Engineer: The target is a CHAP domain-containing protein from Pseudomonadota: MVNVDEFADELRANAGKISQRQCATYVRKALAAGGANTDAHPAEAKNYGSLLARNGYSIVPIDEPERFIPKKGDIVVFQPAKGGNKAGHIQGYDGKNWVSDFVQTGFWPGPVYRRERPSYVVYRP

The starting binder is a nanobody, numbered sequentially along its chain: QVQLQESGGGLVQAGGSLRLSCAASGSISSFLAVGWYRQAPGKQREFVAISVYGQPAYAGSVKGRFTISRDNAKNTVYLQMNSLEPEDTAVYYCNVYDRTRQYWGQGTQVTVSA

A model of the two together, with the target as the first chain:
């Protein structure tokens, strides 16, 4: 299935310091580096659940993200936050940090998401 | 606590169709995802279909032949299986997710004869 070490290494290697509004592209490239089939991928991050499911990811139910203990290779797909990007957001866990097109400080990709707490689903390879 | 009960499995000839049903003991409109998995003898359980936030996705081997749907009024998830092949023979399990838990059905046997 997906090689979580290759996924995490690619994700970490490419991440910038700040968001470039390209989270889906960066996570998709890391998925491909880990061996995922990314053909016919969705355009927007919020729709990536289908791509993850067909690559063998399972949903991980959680109730409190602040207490969630992620594992390397975990992916979170967010629906759009009010006042945020309509495409939603996607991030992967590299073993130390949640990473998208940038290295995040926590589970929520920024203050808009932390305040609005939009729906999300956690996937595990 | 949600309980799931599958039905609709059975024996069918290749090229035939079946519709699997998965009745939930609660409102399925609150679930983030509903799905179907299958396990053939001697193989690992594999993904068949899922609907996450109402967006369906299918395994490549069933895309175009299988359709997942739900009827919120009946609290039921469906898998319509068309153009069945012997390789589709398996026990089929339904699965639902809420924010804190996932639930599995008991499985229903589907057997496709040549």
């Amino acid at each position: 299935m997906v090689n979580v070490d290759e996924f995490a290494d690619e994700l970490r290697a490419n991440a910038g310091k700040i968001s470039q509004r390209q989270c889906a592209t960066y996570v998709r490239k890391a998925l491909a580096a880990g061996g995922a089939n990314t053909d016919a991928h969705p355009a927007e991050a919020k729709n990536y659940g289908s791509l993850l499911a067909r690559n063998g990811y399972s949903i991980v139910p959680i109730d409190e993200p602040e207490r969630f203990i992620p594992k390397k290779g975990d992916i979170v797909v967010f629906q759009p936050a009010k006042g945020g990007n309509k495409a939603g957001h996607i991030q992967g866990y590299d073993g130390k940090n949640w990473v998208s097109d940038f290295v995040q400080t926590g589970f929520w990709p920024g203050p808009v998401y932390r305040r609005e707490r939009p729906s999300y689903v956690v996937y595990r390879p | 606590q949600v309980q799931l009960q599958e039905s609709g499995g059975g024996l069918v000839q290749a090229g035939g169709s079946l519709r699997l049903s998965c009745a939930a003991s609660g409102s399925i409109s609150s679930f983030l995802a509903v799905g179907w998995y299958r396990q053939a003898p001697g193989k690992q359980r594999e993904f068949v279909a899922i609907s996450v936030y109402g967006q369906p996705a299918y395994a490549g081997s069933v895309k175009g032949r299988f359709t997942i749907s739900r009827d919120n009024a009946k609290n039921t998830v469906y898998l319509q299986m068309n153009s069945l092949e012997p390789e589709d023979t398996a026990v089929y399990y339904c699965n639902v997710y809420d924010r804190t838990r996932q639930y599995w059905g008991q499985g229903t046997q589907v057997t496709v004869s040549a």

How does it sit?

Analyst: Every structure and binding change here is computed, not measured. In CDR2, Tyr53 lies against target Gln79, Ser119 and Val121, while Gln55 and Ala57 meet target Asn47 and Ser50. Framework Phe47 rests on the target's helical Ala53. CDR3 follows the target loop from Ile59 to Asp63.

Engineer: The first trial changes leucine 32 to isoleucine in CDR1 and threonine 100 to lysine in CDR3. Is it at least as good?

Analyst: Yes, it is predicted to be far better, and becomes the parent. Ile32 packs against target Val121, which leucine only grazed. Lys100 forms a salt bridge with target Asp63, where threonine simply packed, and binder Ile50 gains target Ala53. Either mutation could be responsible.

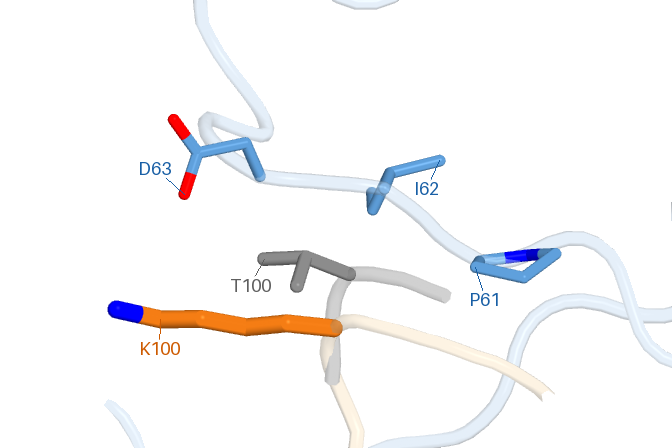
Threonine 100 to lysine near target Pro61, Ile62 and Asp63, with the old side chain gray, the new orange and target residues blue. Only one of the repeated predictions is pictured each time, with dashes for its possible hydrogen bonds; the text goes by what most predictions agree on, which may be fewer bonds.

Engineer: How would you classify tyrosine 97 to glutamate, in CDR3?

Analyst: Strongly affinity-reducing, by prediction. The ring covered target Ile59, Pro61 and Val121, and the variant has no reliable pose. A charge probably suits that hydrophobic patch poorly.

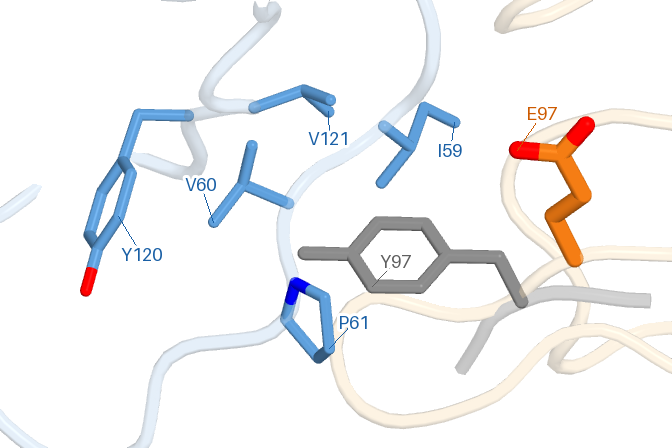
Tyrosine 97 to glutamate near target Ile59, Pro61 and Val121.

Engineer: Does arginine 99 to tryptophan, also in CDR3, strengthen or weaken the complex?

Analyst: It is expected to weaken it. Arginine brushed target Ile62. Tryptophan reaches target Ser119, but binder Gln102 loses target Pro61, so the bulk may displace the loop.

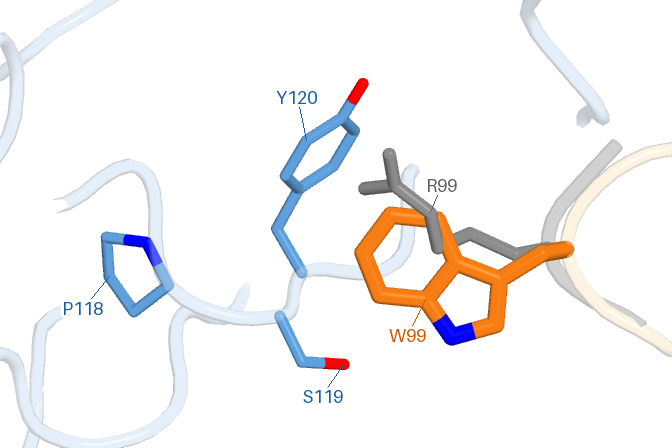
Arginine 99 to tryptophan near target Pro118, Ser119 and Tyr120.

Engineer: Do tyrosine 53 to glutamine and alanine 57 to valine, in CDR2, keep up with the parent?

Analyst: No, the prediction falls far short. Tyr53 packed on target Gln79 and Val121 and hydrogen-bonded to Ser119, while Ala57 met target Ser50. Neither replacement holds a steady contact, and the binder sits differently.

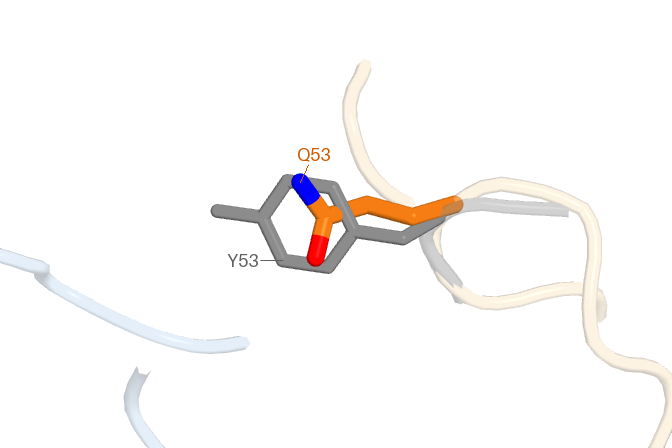
Tyrosine 53 to glutamine, with the old binder laid onto the new pose.

Engineer: Where do glutamine 55 to isoleucine and alanine 57 to methionine fall?

Analyst: They are modelled as sharply affinity-reducing, with no dependable pose. Gln55 skimmed target Asn47 and Ser50, and Ala57 sat against Ser50. One of the new side chains may not fit there.

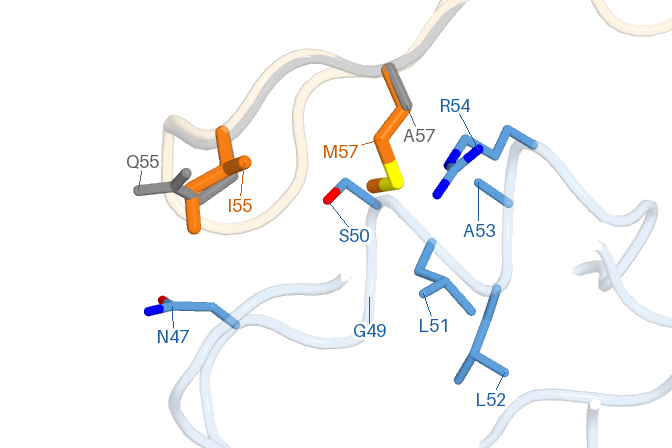
Glutamine 55 to isoleucine and alanine 57 to methionine, laid onto the parent's pose near target Asn47, Ser50 and Arg54.

Engineer: What does glutamine 55 to isoleucine do alone?

Analyst: It strengthens the predicted complex and is carried forward. Isoleucine turns glutamine's glancing touch into packing on target Asn47 and Ser50, and its backbone hydrogen-bonds to Ser50. That points to methionine as the previous trial's problem.

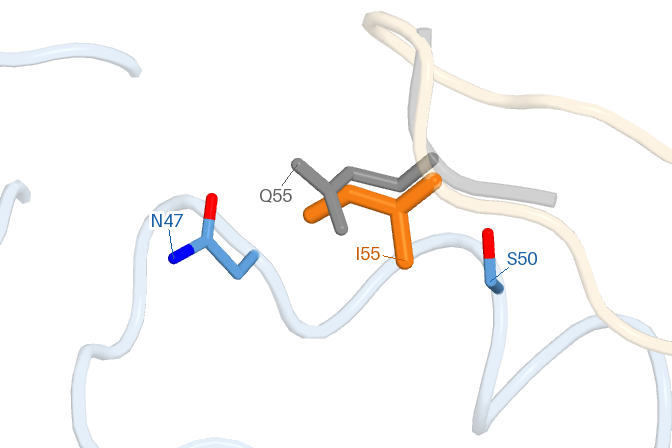
Glutamine 55 to isoleucine beside target Asn47 and Ser50.

Engineer: Do isoleucine 32 to aspartate and CDR2's tyrosine 58 to histidine clear the new bar?

Analyst: No, they are computed to miss it widely. Asp32 gives up the hydrophobic contact with target Val121, while His58, like tyrosine, only grazes target Arg54. Binder Tyr53 also loses its hydrogen bond, and Ala57 its packing on target Arg54.

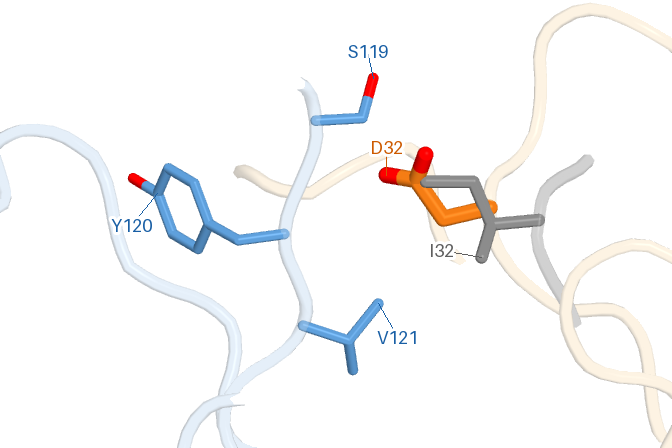
Isoleucine 32 to aspartate near target Ser119, Tyr120 and Val121.

Engineer: Which category fits tyrosine 53 to threonine with proline 56 to asparagine, in CDR2?

Analyst: Heavily affinity-reducing in the model, with no trustworthy pose. Threonine is probably too short to replace the ring's contacts. Pro56 hardly met target Ser50, but may have stiffened the loop.

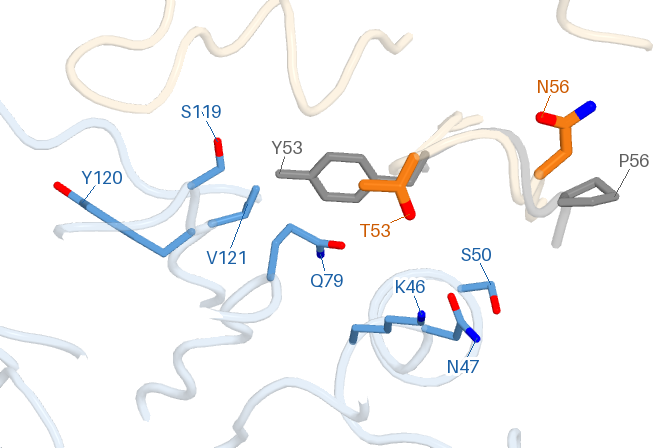
Tyrosine 53 to threonine and proline 56 to asparagine near target Ser50, Gln79 and Val121.

Engineer: Is the complex stronger or weaker with alanine 33 to valine in CDR1 and isoleucine 50 to proline in CDR2?

Analyst: Much weaker, as predicted, and the pose is uncertain. Ala33 brushed target Ile59, and Ile50 packed on target Ala53. Proline could distort the backbone, or valine could crowd its neighbours.

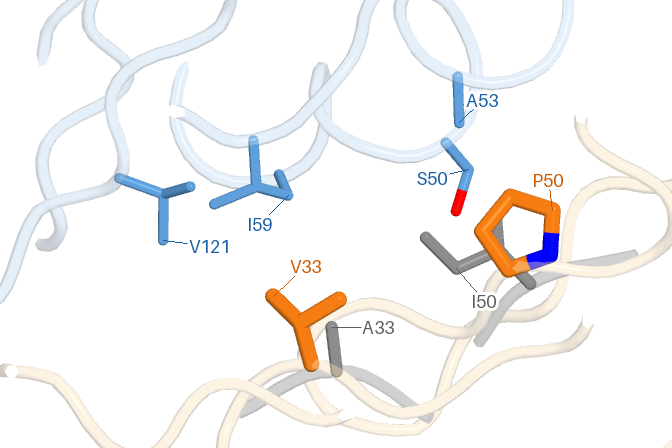
Alanine 33 to valine and isoleucine 50 to proline near target Ala53 and Ile59.

Engineer: Does valine 52 to asparagine, in CDR2, at least match the parent?

Analyst: No, it is expected to fall short. Asparagine keeps valine's contact with target Gly49, adds Ser50 and hydrogen-bonds to Tyr123. Those gains don't explain the loss, though burying a polar amide may be costly.

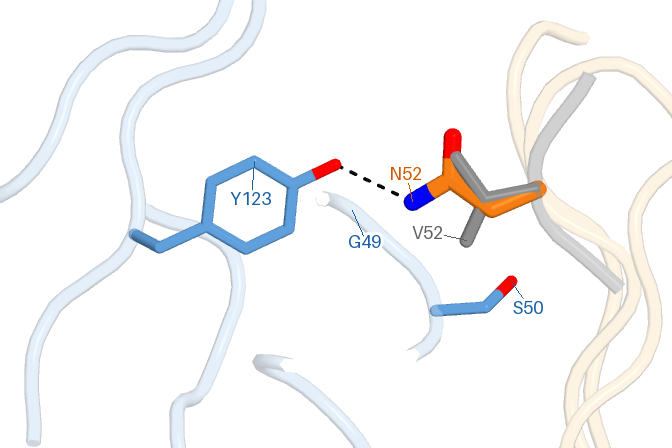
Valine 52 to asparagine beside target Gly49, Ser50 and Tyr123.

Engineer: How do you class arginine 101 to methionine with glutamine 102 to glycine, in CDR3?

Analyst: As markedly affinity-reducing in the prediction. Position 101 skims target Pro61 either way, but glycine gives up Gln102's packing there and may loosen the loop. Binder Val52 and Ala57 lose contacts too, although Tyr53 and Lys100 gain some.

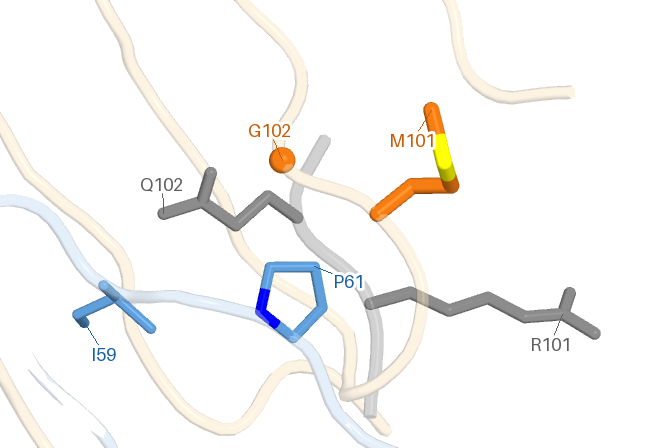
Arginine 101 to methionine and glutamine 102 to glycine near target Ile59 and Pro61.

Engineer: Which way do tyrosine 53 to glutamine and alanine 57 to tryptophan move binding?

Analyst: They greatly weaken the modelled complex, leaving no credible pose. The Tyr53 ring is gone, and tryptophan may be too large for alanine's place against target Ser50 and Arg54.

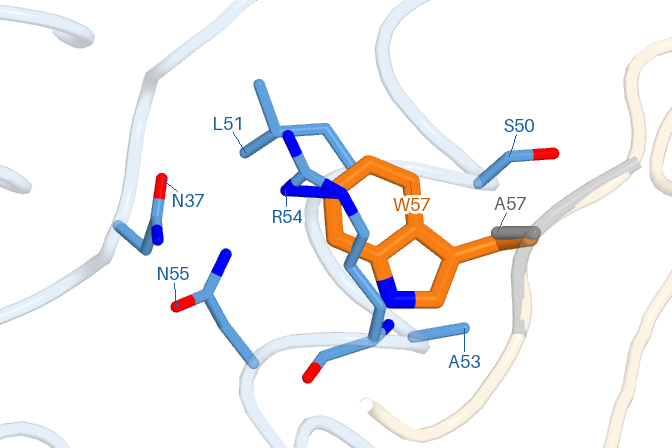
Alanine 57 to tryptophan, laid onto the parent's pose near target Ser50, Ala53 and Arg54.

Engineer: Is arginine 99 to glycine as good as the parent?

Analyst: Yes, it is predicted to surpass it, and becomes the parent. Arginine's faint touch on target Ile62 disappears, and binder Ile32 loses target Val121, so contacts don't explain the gain. Perhaps CDR3 settles more easily without a large side chain here.

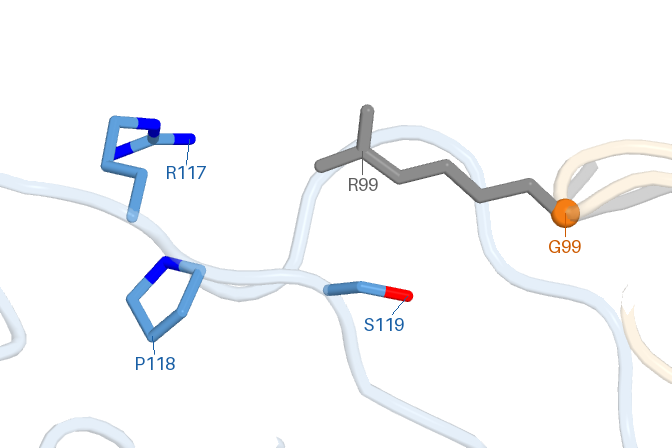
Arginine 99 to glycine near target Arg117, Pro118 and Ser119.

Engineer: What category is aspartate 98 to threonine, next door?

Analyst: About affinity-neutral, as computed, so the parent stays. Neither residue touches the target steadily, and contacts elsewhere shift in both directions.

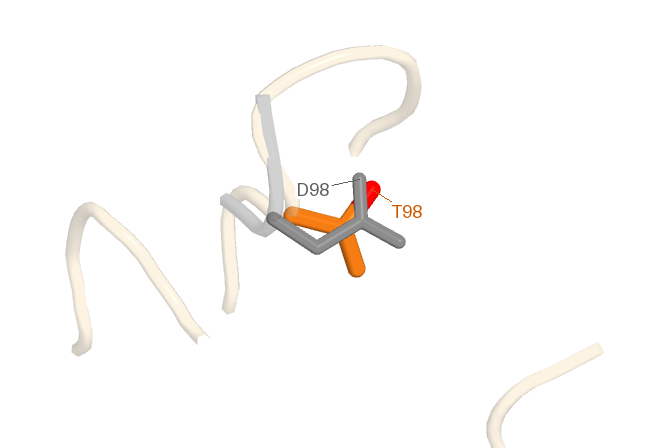
Aspartate 98 to threonine, with no target residue close enough to draw.

Engineer: Do valine 52 to isoleucine and lysine 100 to leucine strengthen or weaken it?

Analyst: They are expected to strengthen it, and both are kept. Ile52 retains target Gly49 and extends to the ring of Tyr123. Lys100 by now only grazed target Pro61, whereas leucine packs on Asp63. Binder Ile32 and Ile55 gain contacts while Phe47 and Ile50 lose some. Closer packing may help, but the credit can't be divided.

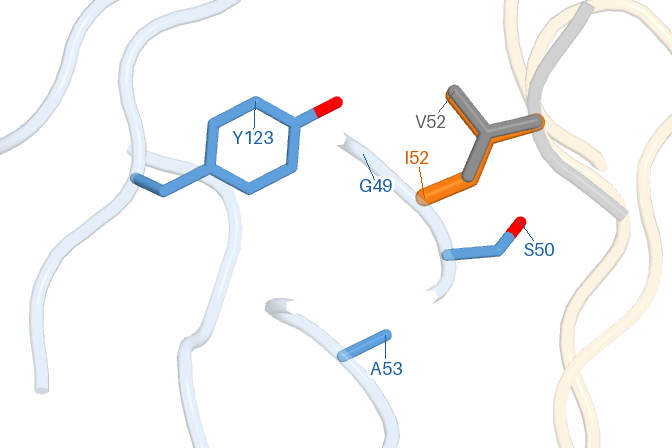
Valine 52 to isoleucine beside target Gly49, Ala53 and Tyr123.

Engineer: Do tyrosine 58 to tryptophan and tyrosine 97 to isoleucine meet that standard?

Analyst: No, they are predicted to fall well below it. Position 58 still barely reaches target Arg54. Ile97 keeps target Ile59 but loses Pro61 and Val121, suggesting that hydrophobicity without the ring's breadth is insufficient.

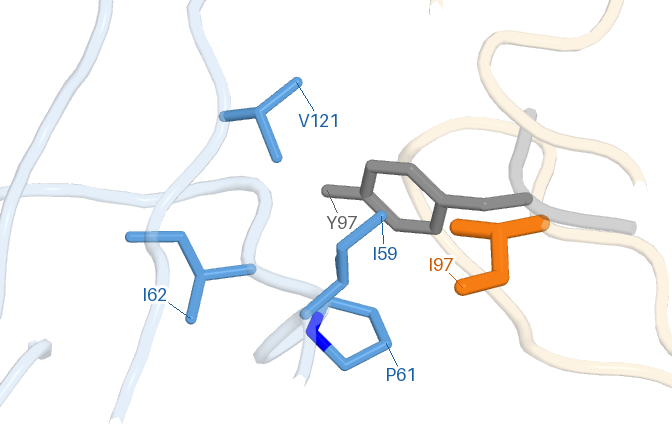
Tyrosine 97 to isoleucine near target Ile59, Pro61 and Val121.

Engineer: How would you label tyrosine 53 to glycine with proline 56 to alanine?

Analyst: Severely affinity-reducing, in the model. Glycine keeps none of tyrosine's contacts, the likelier cause, since alanine skims target Ser50 much as proline did.

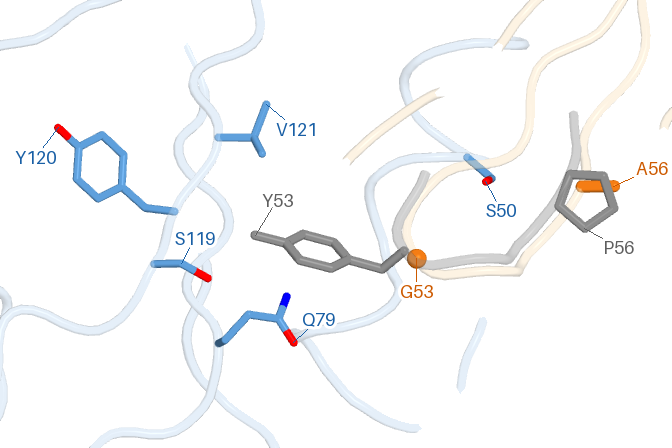
Tyrosine 53 to glycine and proline 56 to alanine near target Ser50, Gln79 and Ser119.

Engineer: Do tyrosine 53 to arginine and leucine 100 to arginine tighten or loosen binding?

Analyst: They do neither appreciably in the prediction, so the parent stands. Arg53 loses target Val121 but preserves the Gln79 packing and Ser119 hydrogen bond, so a long hydrogen-bonding side chain can apparently substitute. Arg100 leaves target Asp63 and only brushes Pro61.

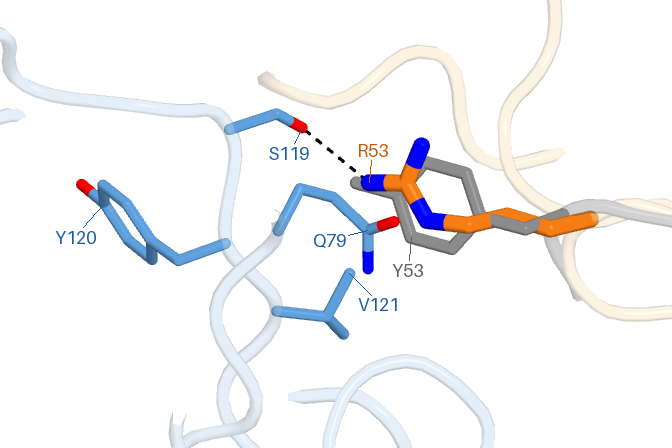
Tyrosine 53 to arginine near target Gln79, Ser119 and Val121.

Engineer: Does isoleucine 32 to aspartate alone hold level with the parent?

Analyst: No, it is computed to be worse. Aspartate trades packing on target Val121 for a faint touch on Ser119, and binder Tyr53 again loses its hydrogen bond. The charge probably unsettles this corner.

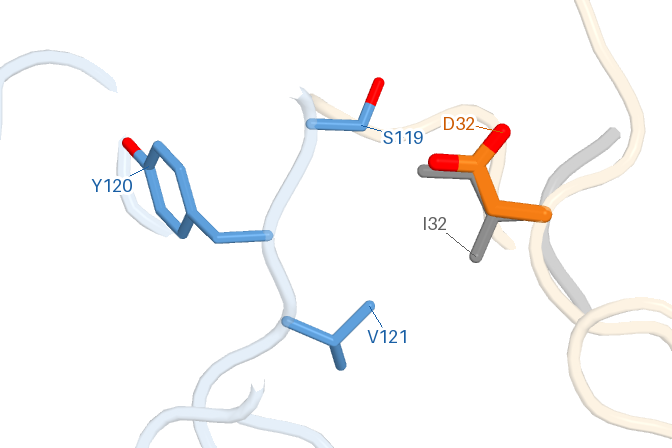
Isoleucine 32 to aspartate beside target Ser119, Tyr120 and Val121.

Engineer: Which design comes out best?

Analyst: The one with Ile32, Ile52, Ile55, Gly99 and Leu100, predicted to bind far better than the start, with a confidently modelled interface: QVQLQESGGGLVQAGGSLRLSCAASGSISSFIAVGWYRQAPGKQREFVAISIYGIPAYAGSVKGRFTISRDNAKNTVYLQMNSLEPEDTAVYYCNVYDGLRQYWGQGTQVTVSA

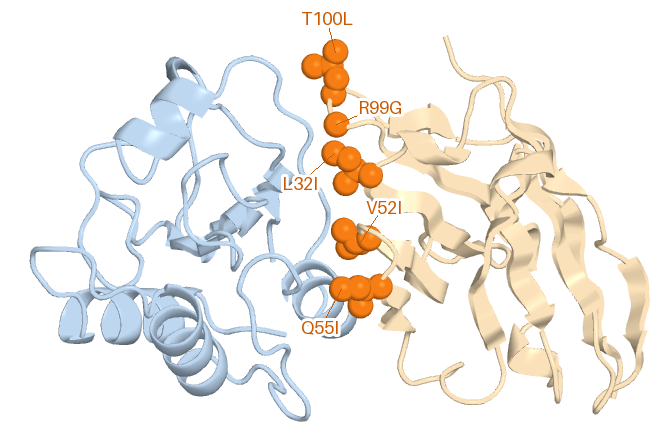
The final complex, with the target pale blue, the binder pale orange and side chains that differ from the start as orange spheres.

Engineer: What does this target want from a binder?

Analyst: The predictions favor a broad Tyr97 across target Ile59, Pro61 and Val121, and tyrosine, or possibly arginine, at binder position 53 to reach target Gln79 and Ser119. Around these they favor isoleucines: Ile32 on target Val121, Ile52 on Gly49 and Tyr123, and Ile55 on Asn47 and Ser50. Binder positions 57 and 99 seem best kept small, with Leu100 against target Asp63 and Gln102 against Pro61. They disfavor acidic residues at binder positions 32 and 97, asparagine at 52 and, judging from paired mutations, shorter side chains at 53 or proline at 50.